The target was a DUF7344 domain-containing protein from Haladaptatus sp. W1, possibly a single domain of it, and the binder was an 86-residue minibinder.

Target sequence: MNDGEHQHEAGEDTLSTAELHAVLMSEERRQVLQFFLERDESVATMNEVANHLAAPDGGFEEPERAKMALHHALLPKLADTGVLEYDSQSNRTRYRGHKRLEALLSVTSVA

Starting binder: GLSVEVEKEPDGKYAILRVKQPGFKLTARMKAKNAEPLARLVRNNPGVLKPPEDVAIALKLFVAMNEKEPPNIEITIKFLSEEESQ

A model of the two together, with the target as the first chain:
């Protein structure tokens, strides 16, 4: 039965509740996600993401500290969930998205 | 379908948010200042906040973004039979 192949593809929208909670309760991971949600391109360099995290209202004082956190922790952990892909050789990230995750972020963004 | 009620506790420090939909009811206890904003969040997003666990996550996320971590909110979910939902 080949219906499972498309359920694999739909699995991009089926993070477990625990995984979804872990991502959403991490301010740093939310900031990475918001970077991609605010732009049209799905691919970004680590430098581009780091500059976002080090912006004046970001969680990092400077881009170099953000790069360390992204390379060693944030991007690998987000890639493990499947919401993005991270190529550590080229330092490029491709955002894949997740509908349920994005919906929850959207409804909790108060004006 | 959706029922959302807020009941403030006598001391005025905490409130109870009660959400009922077909299939479940959810009770959340939180600081009183968050009760009406969270009631509006649930009332305004019925198409998104369908599974009870998504309601719970949205409530916790809102509190986490507006308070110190960990979020100060207690949530209980009771699943309802078709008969109890009537």
């Amino acid at each position: 039965m080949n219906d499972g192949e498309h359920q694999h593809e739909a699995g991009e929208d089926t993070l477990s509740t625990a995984e979804l909670h872990a991502v959403l309760m991490s301010e740093e991971r939310r900031q990475v996600l918001q970077f991609f949600l605010e732009r049209d391109e799905s691919v970004a360099t680590m430098n581009e993401v780091a500059n976002h995290l080090a912006a004046p209202d970001g969680g990092f004082e400077e881009p170099e500290r953000a790069k360390m956190a992204l390379h060693h922790a944030l991007l690998p952990k987000l890639a493990d969930t499947g919401v993005l892909e991270y190529d550590s050789q080229s330092n490029r990230t491709r955002y894949r998205g997740h509908k349920r995750l994005e919906a929850l972020l959207s409804v909790t963004s108060v004006a | 379908g959706l029922s959302v009620e807020v009941e403030k506790e006598p001391d005025g420090k905490y409130a109870i948010l009660r959400v009922k939909q077909p299939g479940f009811k959810l009770t959340a206890r939180m600081k009183a200042k968050n009760a009406e904003p969270l009631a509006r969040l649930v009332r305004n997003n019925p198409g998104v906040l369908k599974p009870p666990e998504d309601v719970a996550i949205a409530l916790k996320l809102f509190v986490a973004m507006n308070e110190k971590e960990p979020p100060n909110i207690e949530i209980t979910i009771k699943f309802l039979s078709e008969e109890e939902s009537q």

The site comprised two mostly helical target segments, T17 to Q34 and R100 to V110, where hydrophobic side chains lay among polar ones such as H21, R30 and T108. The binder faced it with helix 1, helix 2 and the intervening loop. All structures and outcomes here were computed, not measured. Swaps always refer to the binder.

## Step 1: A58->K, L61->N

A58 grazed target L104 and T108, while L61 rested against target L24, M25, R30 and T108. With both swaps, the complex was predicted to form far less readily than with the starting binder. No reliable pose emerged. Polar groups probably suited this largely hydrophobic patch poorly, though neither swap was isolated.

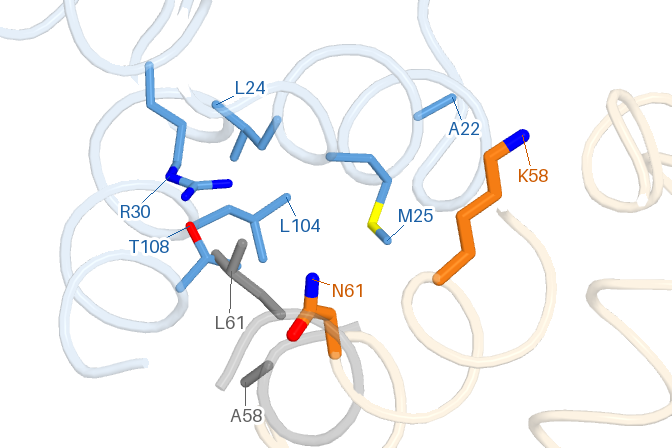
A58->K and L61->N with target L24, M25, R30, L104 and T108 (old side chains gray, new orange, target blue). Each close-up shows one of several predicted models, with close polar atoms joined by dashes; a bond that most other predictions lack is treated as absent in the text.

## Step 2: K60->E

K60, in helix 2, lay against target M25. With the swap applied, predicted binding was enhanced. Glutamate kept that contact and added a hydrogen bond to target H21, the likely source of the gain. This became the current lead.

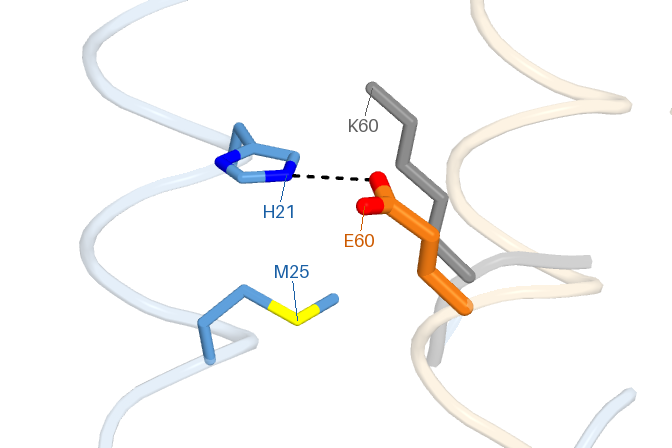
K60->E with target H21 and M25.

## Step 3: M65->R

M65, further along helix 2, brushed target R30, T108 and S109. The modelled variant seemed a far weaker binder than the current lead. Arginine sat near target R30, suggesting charge repulsion without compensating contacts in this background.

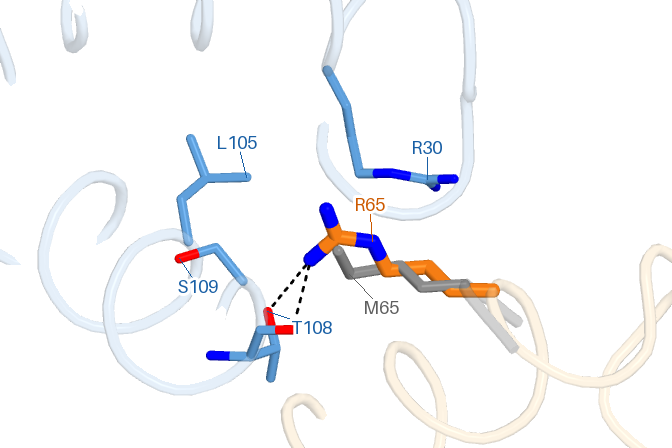
M65->R with target R30, L105, T108 and S109.

## Step 4: E60->K, M65->R, N72->D

E60 engaged target H21 and M25, M65 lightly touched target R30, T108 and S109, and loop residue N72 had no stable partner. This binder was a far weaker predicted hit than the current lead. R65 hydrogen-bonded to the target T108 backbone, but K60 lacked the bond to target H21, and L41 and L61 lost packing. These losses plausibly outweighed the new bond.

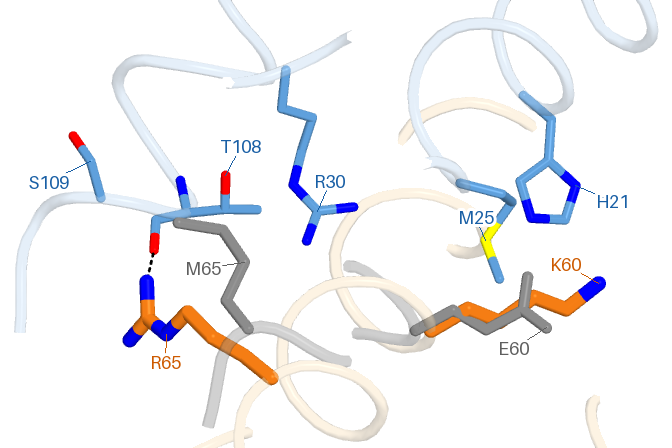
E60->K and M65->R with target H21, M25, R30 and T108.

## Step 5: I57->L, M65->K

I57, in helix 2, contacted target L20 and H21, while M65 skimmed the target around T108. Relative to the current lead, the pair was predicted to bind worse. L57 additionally reached target L104, which D54 released, and K65 hydrogen-bonded to target T108. These contacts did not readily explain the decline.

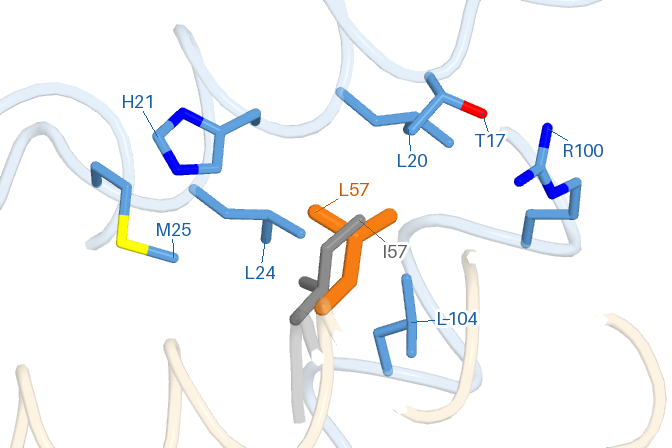
I57->L with target L20, H21 and L104.

## Step 6: L41->W, E53->Q, D54->S

L41, in helix 1, met target V107 and T108. In helix 2, E53 touched target T17 and D54 formed a salt bridge with target R100. After these swaps, the complex was expected to form less readily. The pose shifted, with W41 reaching target L104, S106, V107 and V110, and the salt bridge disappeared. Tryptophan's bulk or the lost charges may have been responsible.

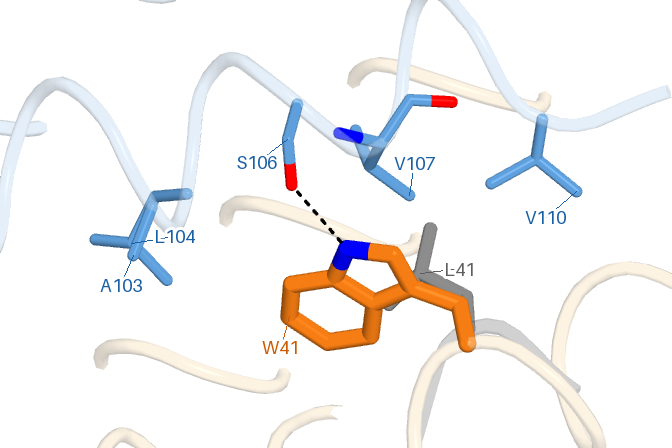
L41->W with target L104, S106, V107 and V110, the old binder overlaid on the new pose.

## Step 7: P51->R, E67->A

Neither loop residue P51 nor helix 2 residue E67 contacted the target steadily. With both applied, modelled binding was enhanced. R51 lay against target R100 despite their like charges, and A67 made no lasting contact. F62 gained packing with target T108, and M65 with target R30 and L105, so the benefit may have been indirect. Both swaps were carried forward.

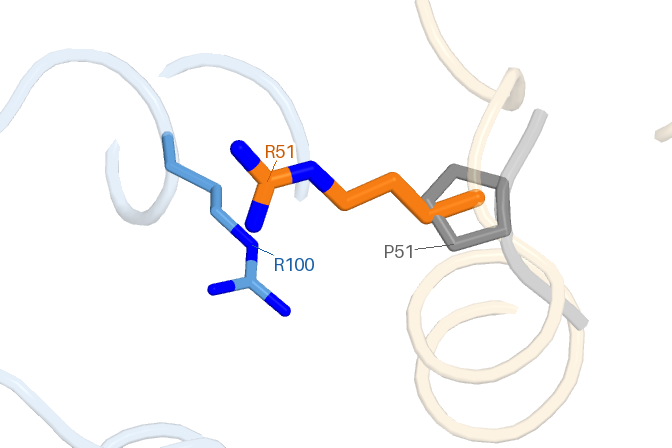
P51->R with target R100.

## Step 8: L61->V

L61 sat among target L24, M25, R30 and T108. The modelled variant seemed about as good a binder as the current lead, which was retained. Valine kept these contacts except target R30, suggesting that a smaller branched hydrophobe sufficed.

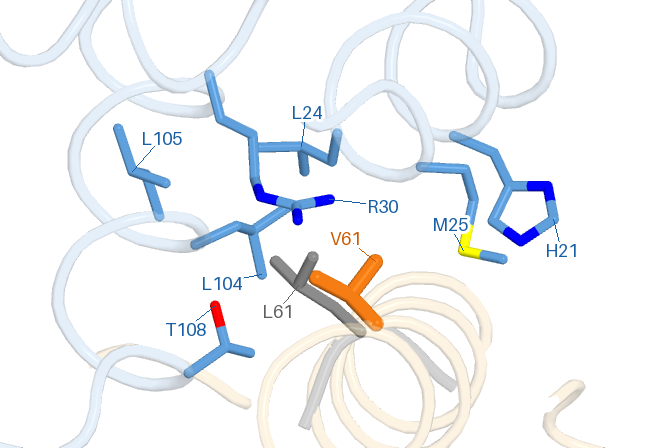
L61->V with target L24, M25, R30 and T108.

## Step 9: F62->L, P71->I

F62, in helix 2, touched target T108, and loop residue P71 touched target M25. The variant was a weaker predicted hit than the current lead. L62 kept its contact, but I71 scarcely reached target M25, and M65 exchanged target R30, L105 and S109 for T108. Losing the aromatic ring or proline's rigidity may have loosened this region.

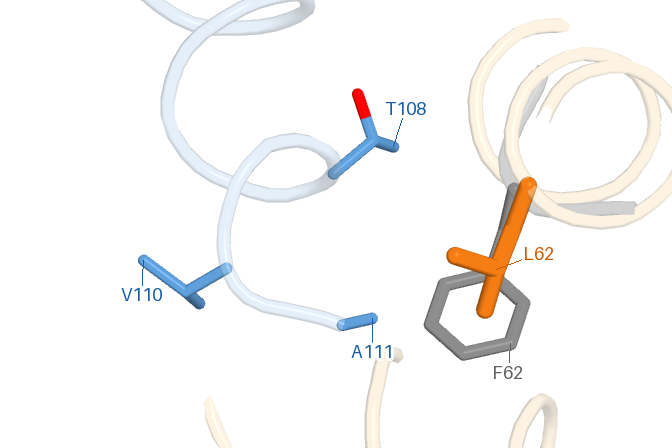
F62->L with target T108, V110 and A111.

## Step 10: L49->V

Loop residue L49 grazed target L104 and V107. Relative to the current lead, the swap was predicted to bind far worse. V49 made no steady contact, and L41 left target V107. Such small changes hardly explained the drop, although shorter, beta-branched valine might have distorted the loop.

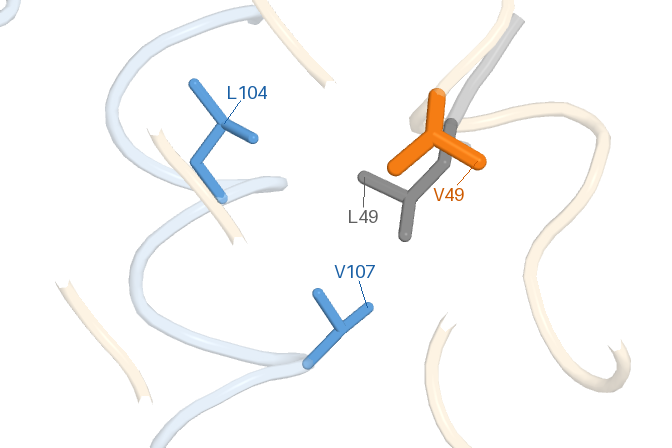
L49->V with target L104 and V107.

## Step 11: V48->F, I57->E, E60->R

Loop residue V48 contacted target A103 and V107, I57 met target L20 and H21, and E60 hydrogen-bonded to target H21. With all three swaps, the complex was predicted to form far less readily. No dependable pose was found. Crowding, a buried charge and the loss of glutamate's hydrogen bond were all possible causes.

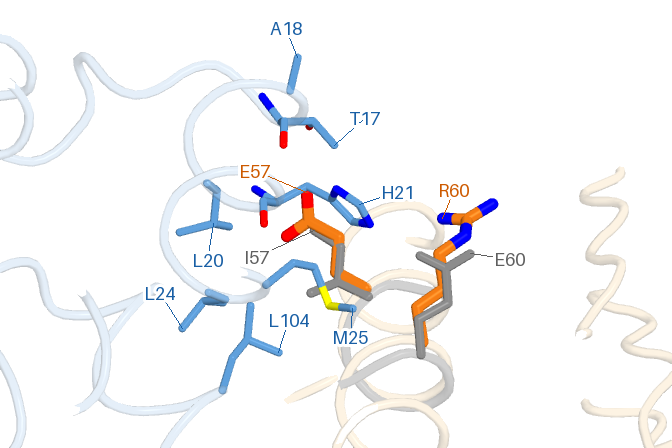
I57->E and E60->R with target L20, H21 and M25, the variant overlaid on the earlier pose.

## Step 12: L61->M

L61 bridged target L24, M25, R30 and T108. With methionine there, computed binding was greatly reduced. M61 exchanged target M25 and R30 for L105, and the contacts of I57, F62 and M65 changed. Since valine was tolerated, this position probably preferred a compact, branched shape, beyond mere hydrophobicity.

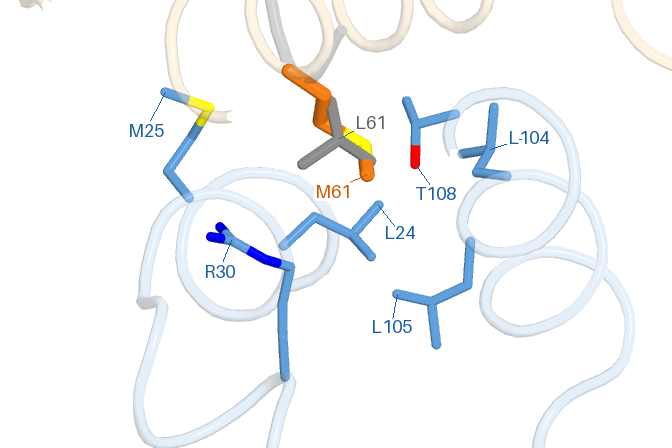
L61->M with target L24, M25, R30, L105 and T108.

## Step 13: A58->G, L61->M

A58 brushed target L104 and T108, beside the patch held by L61. The modelled variant appeared a far weaker binder than the current lead. G58 had no stable contact, and M61 retained only target L24 and T108. Glycine may have destabilized helix 2, but methionine alone had already caused a large decline.

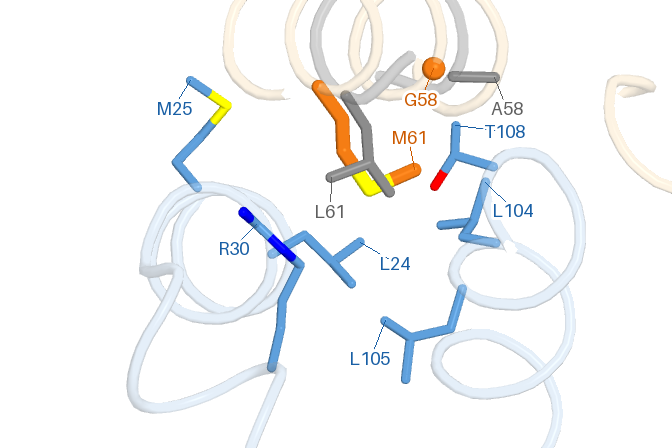
A58->G and L61->M with target L24, M25, L104 and T108.

## Step 14: N45->V

Loop residue N45 leaned on target V107. The valine variant was a weaker predicted hit than the current lead. That contact persisted, and mixed gains and losses elsewhere offered no clear explanation. Asparagine may have better suited the loop's backbone geometry.

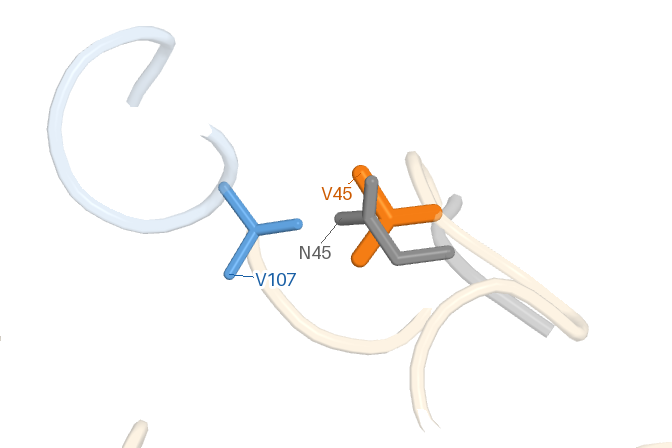
N45->V with target V107.

## Step 15: R51->N, A67->F

R51 lay against target R100, while A67 had no steady partner. Relative to the current lead, the pair was predicted to bind about the same, and it was not adopted. N51 only grazed target R100 and F67 remained unengaged, suggesting that arginine's contact was dispensable.

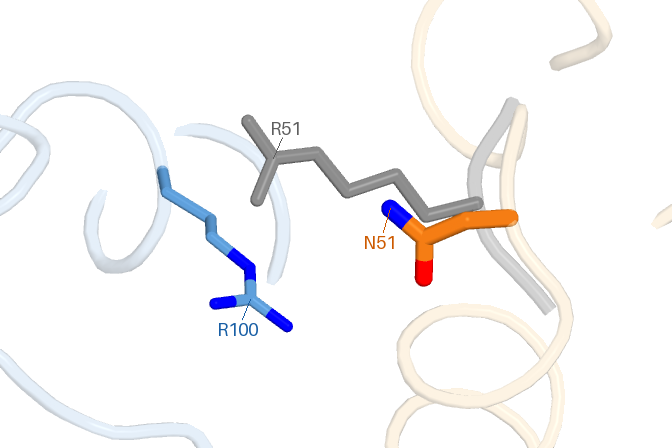
R51->N with target R100.

## Step 16: L41->M, D54->Y, M65->R

L41 contacted target V107 and T108, D54 paired with target R100 and touched L104, and M65 met target R30, L105 and S109. With these swaps, the complex was predicted to form more readily. M41 kept leucine's contacts, and Y54 hydrogen-bonded to and lay against target R100, which R51 released. R65 was still near the like charge of target R30, but nestled against target R30, T108 and S109 and hydrogen-bonded to target T108 and the L105 backbone. These interactions may have offset the repulsion, although no swap could be credited individually. All three were kept.

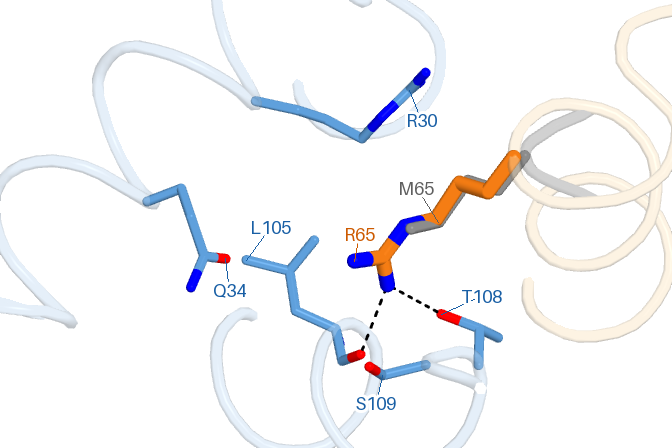
M65->R with target R30, L105, T108 and S109.

## Final design and target preferences

The best design came from step 16 and carried L41->M, P51->R, D54->Y, K60->E, M65->R and E67->A. It was predicted to bind far better than the start, with a confidently modelled interface.

Final binder: GLSVEVEKEPDGKYAILRVKQPGFKLTARMKAKNAEPLARMVRNNPGVLKRPEYVAIALELFVARNAKEPPNIEITIKFLSEEESQ

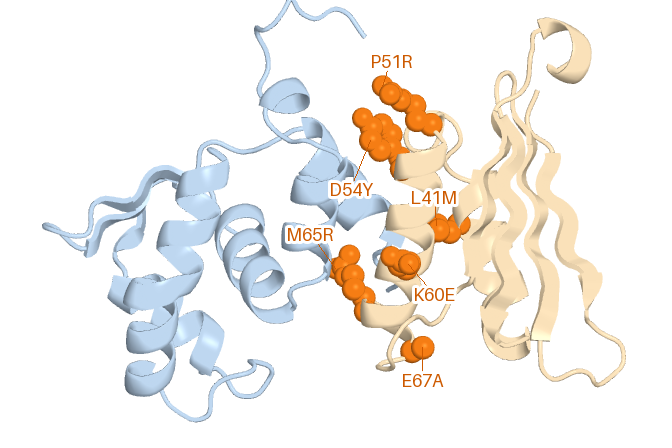
The final complex, with the target pale blue, the binder pale orange and side chains differing from the start as orange spheres.

The predictions favored an interface carried by binder helix 2, with leucine or valine at 61 against target L24, M25 and T108, glutamate at 60 for target H21, and a partner for target R100 at 54, either aspartate or tyrosine. Hydrophobic support came from leucine or methionine at 41 and from V48, I57, F62 and P71, though these were varied only in combination. Arginine at 65 was favored only in the final background, where it both packed and hydrogen-bonded.

The predictions disfavored methionine at 61 and valine in place of loop residues N45 or L49. Less conclusively, they argued against aromatic bulk at 41 or 48 and polar or charged side chains at 57, 58 or 61.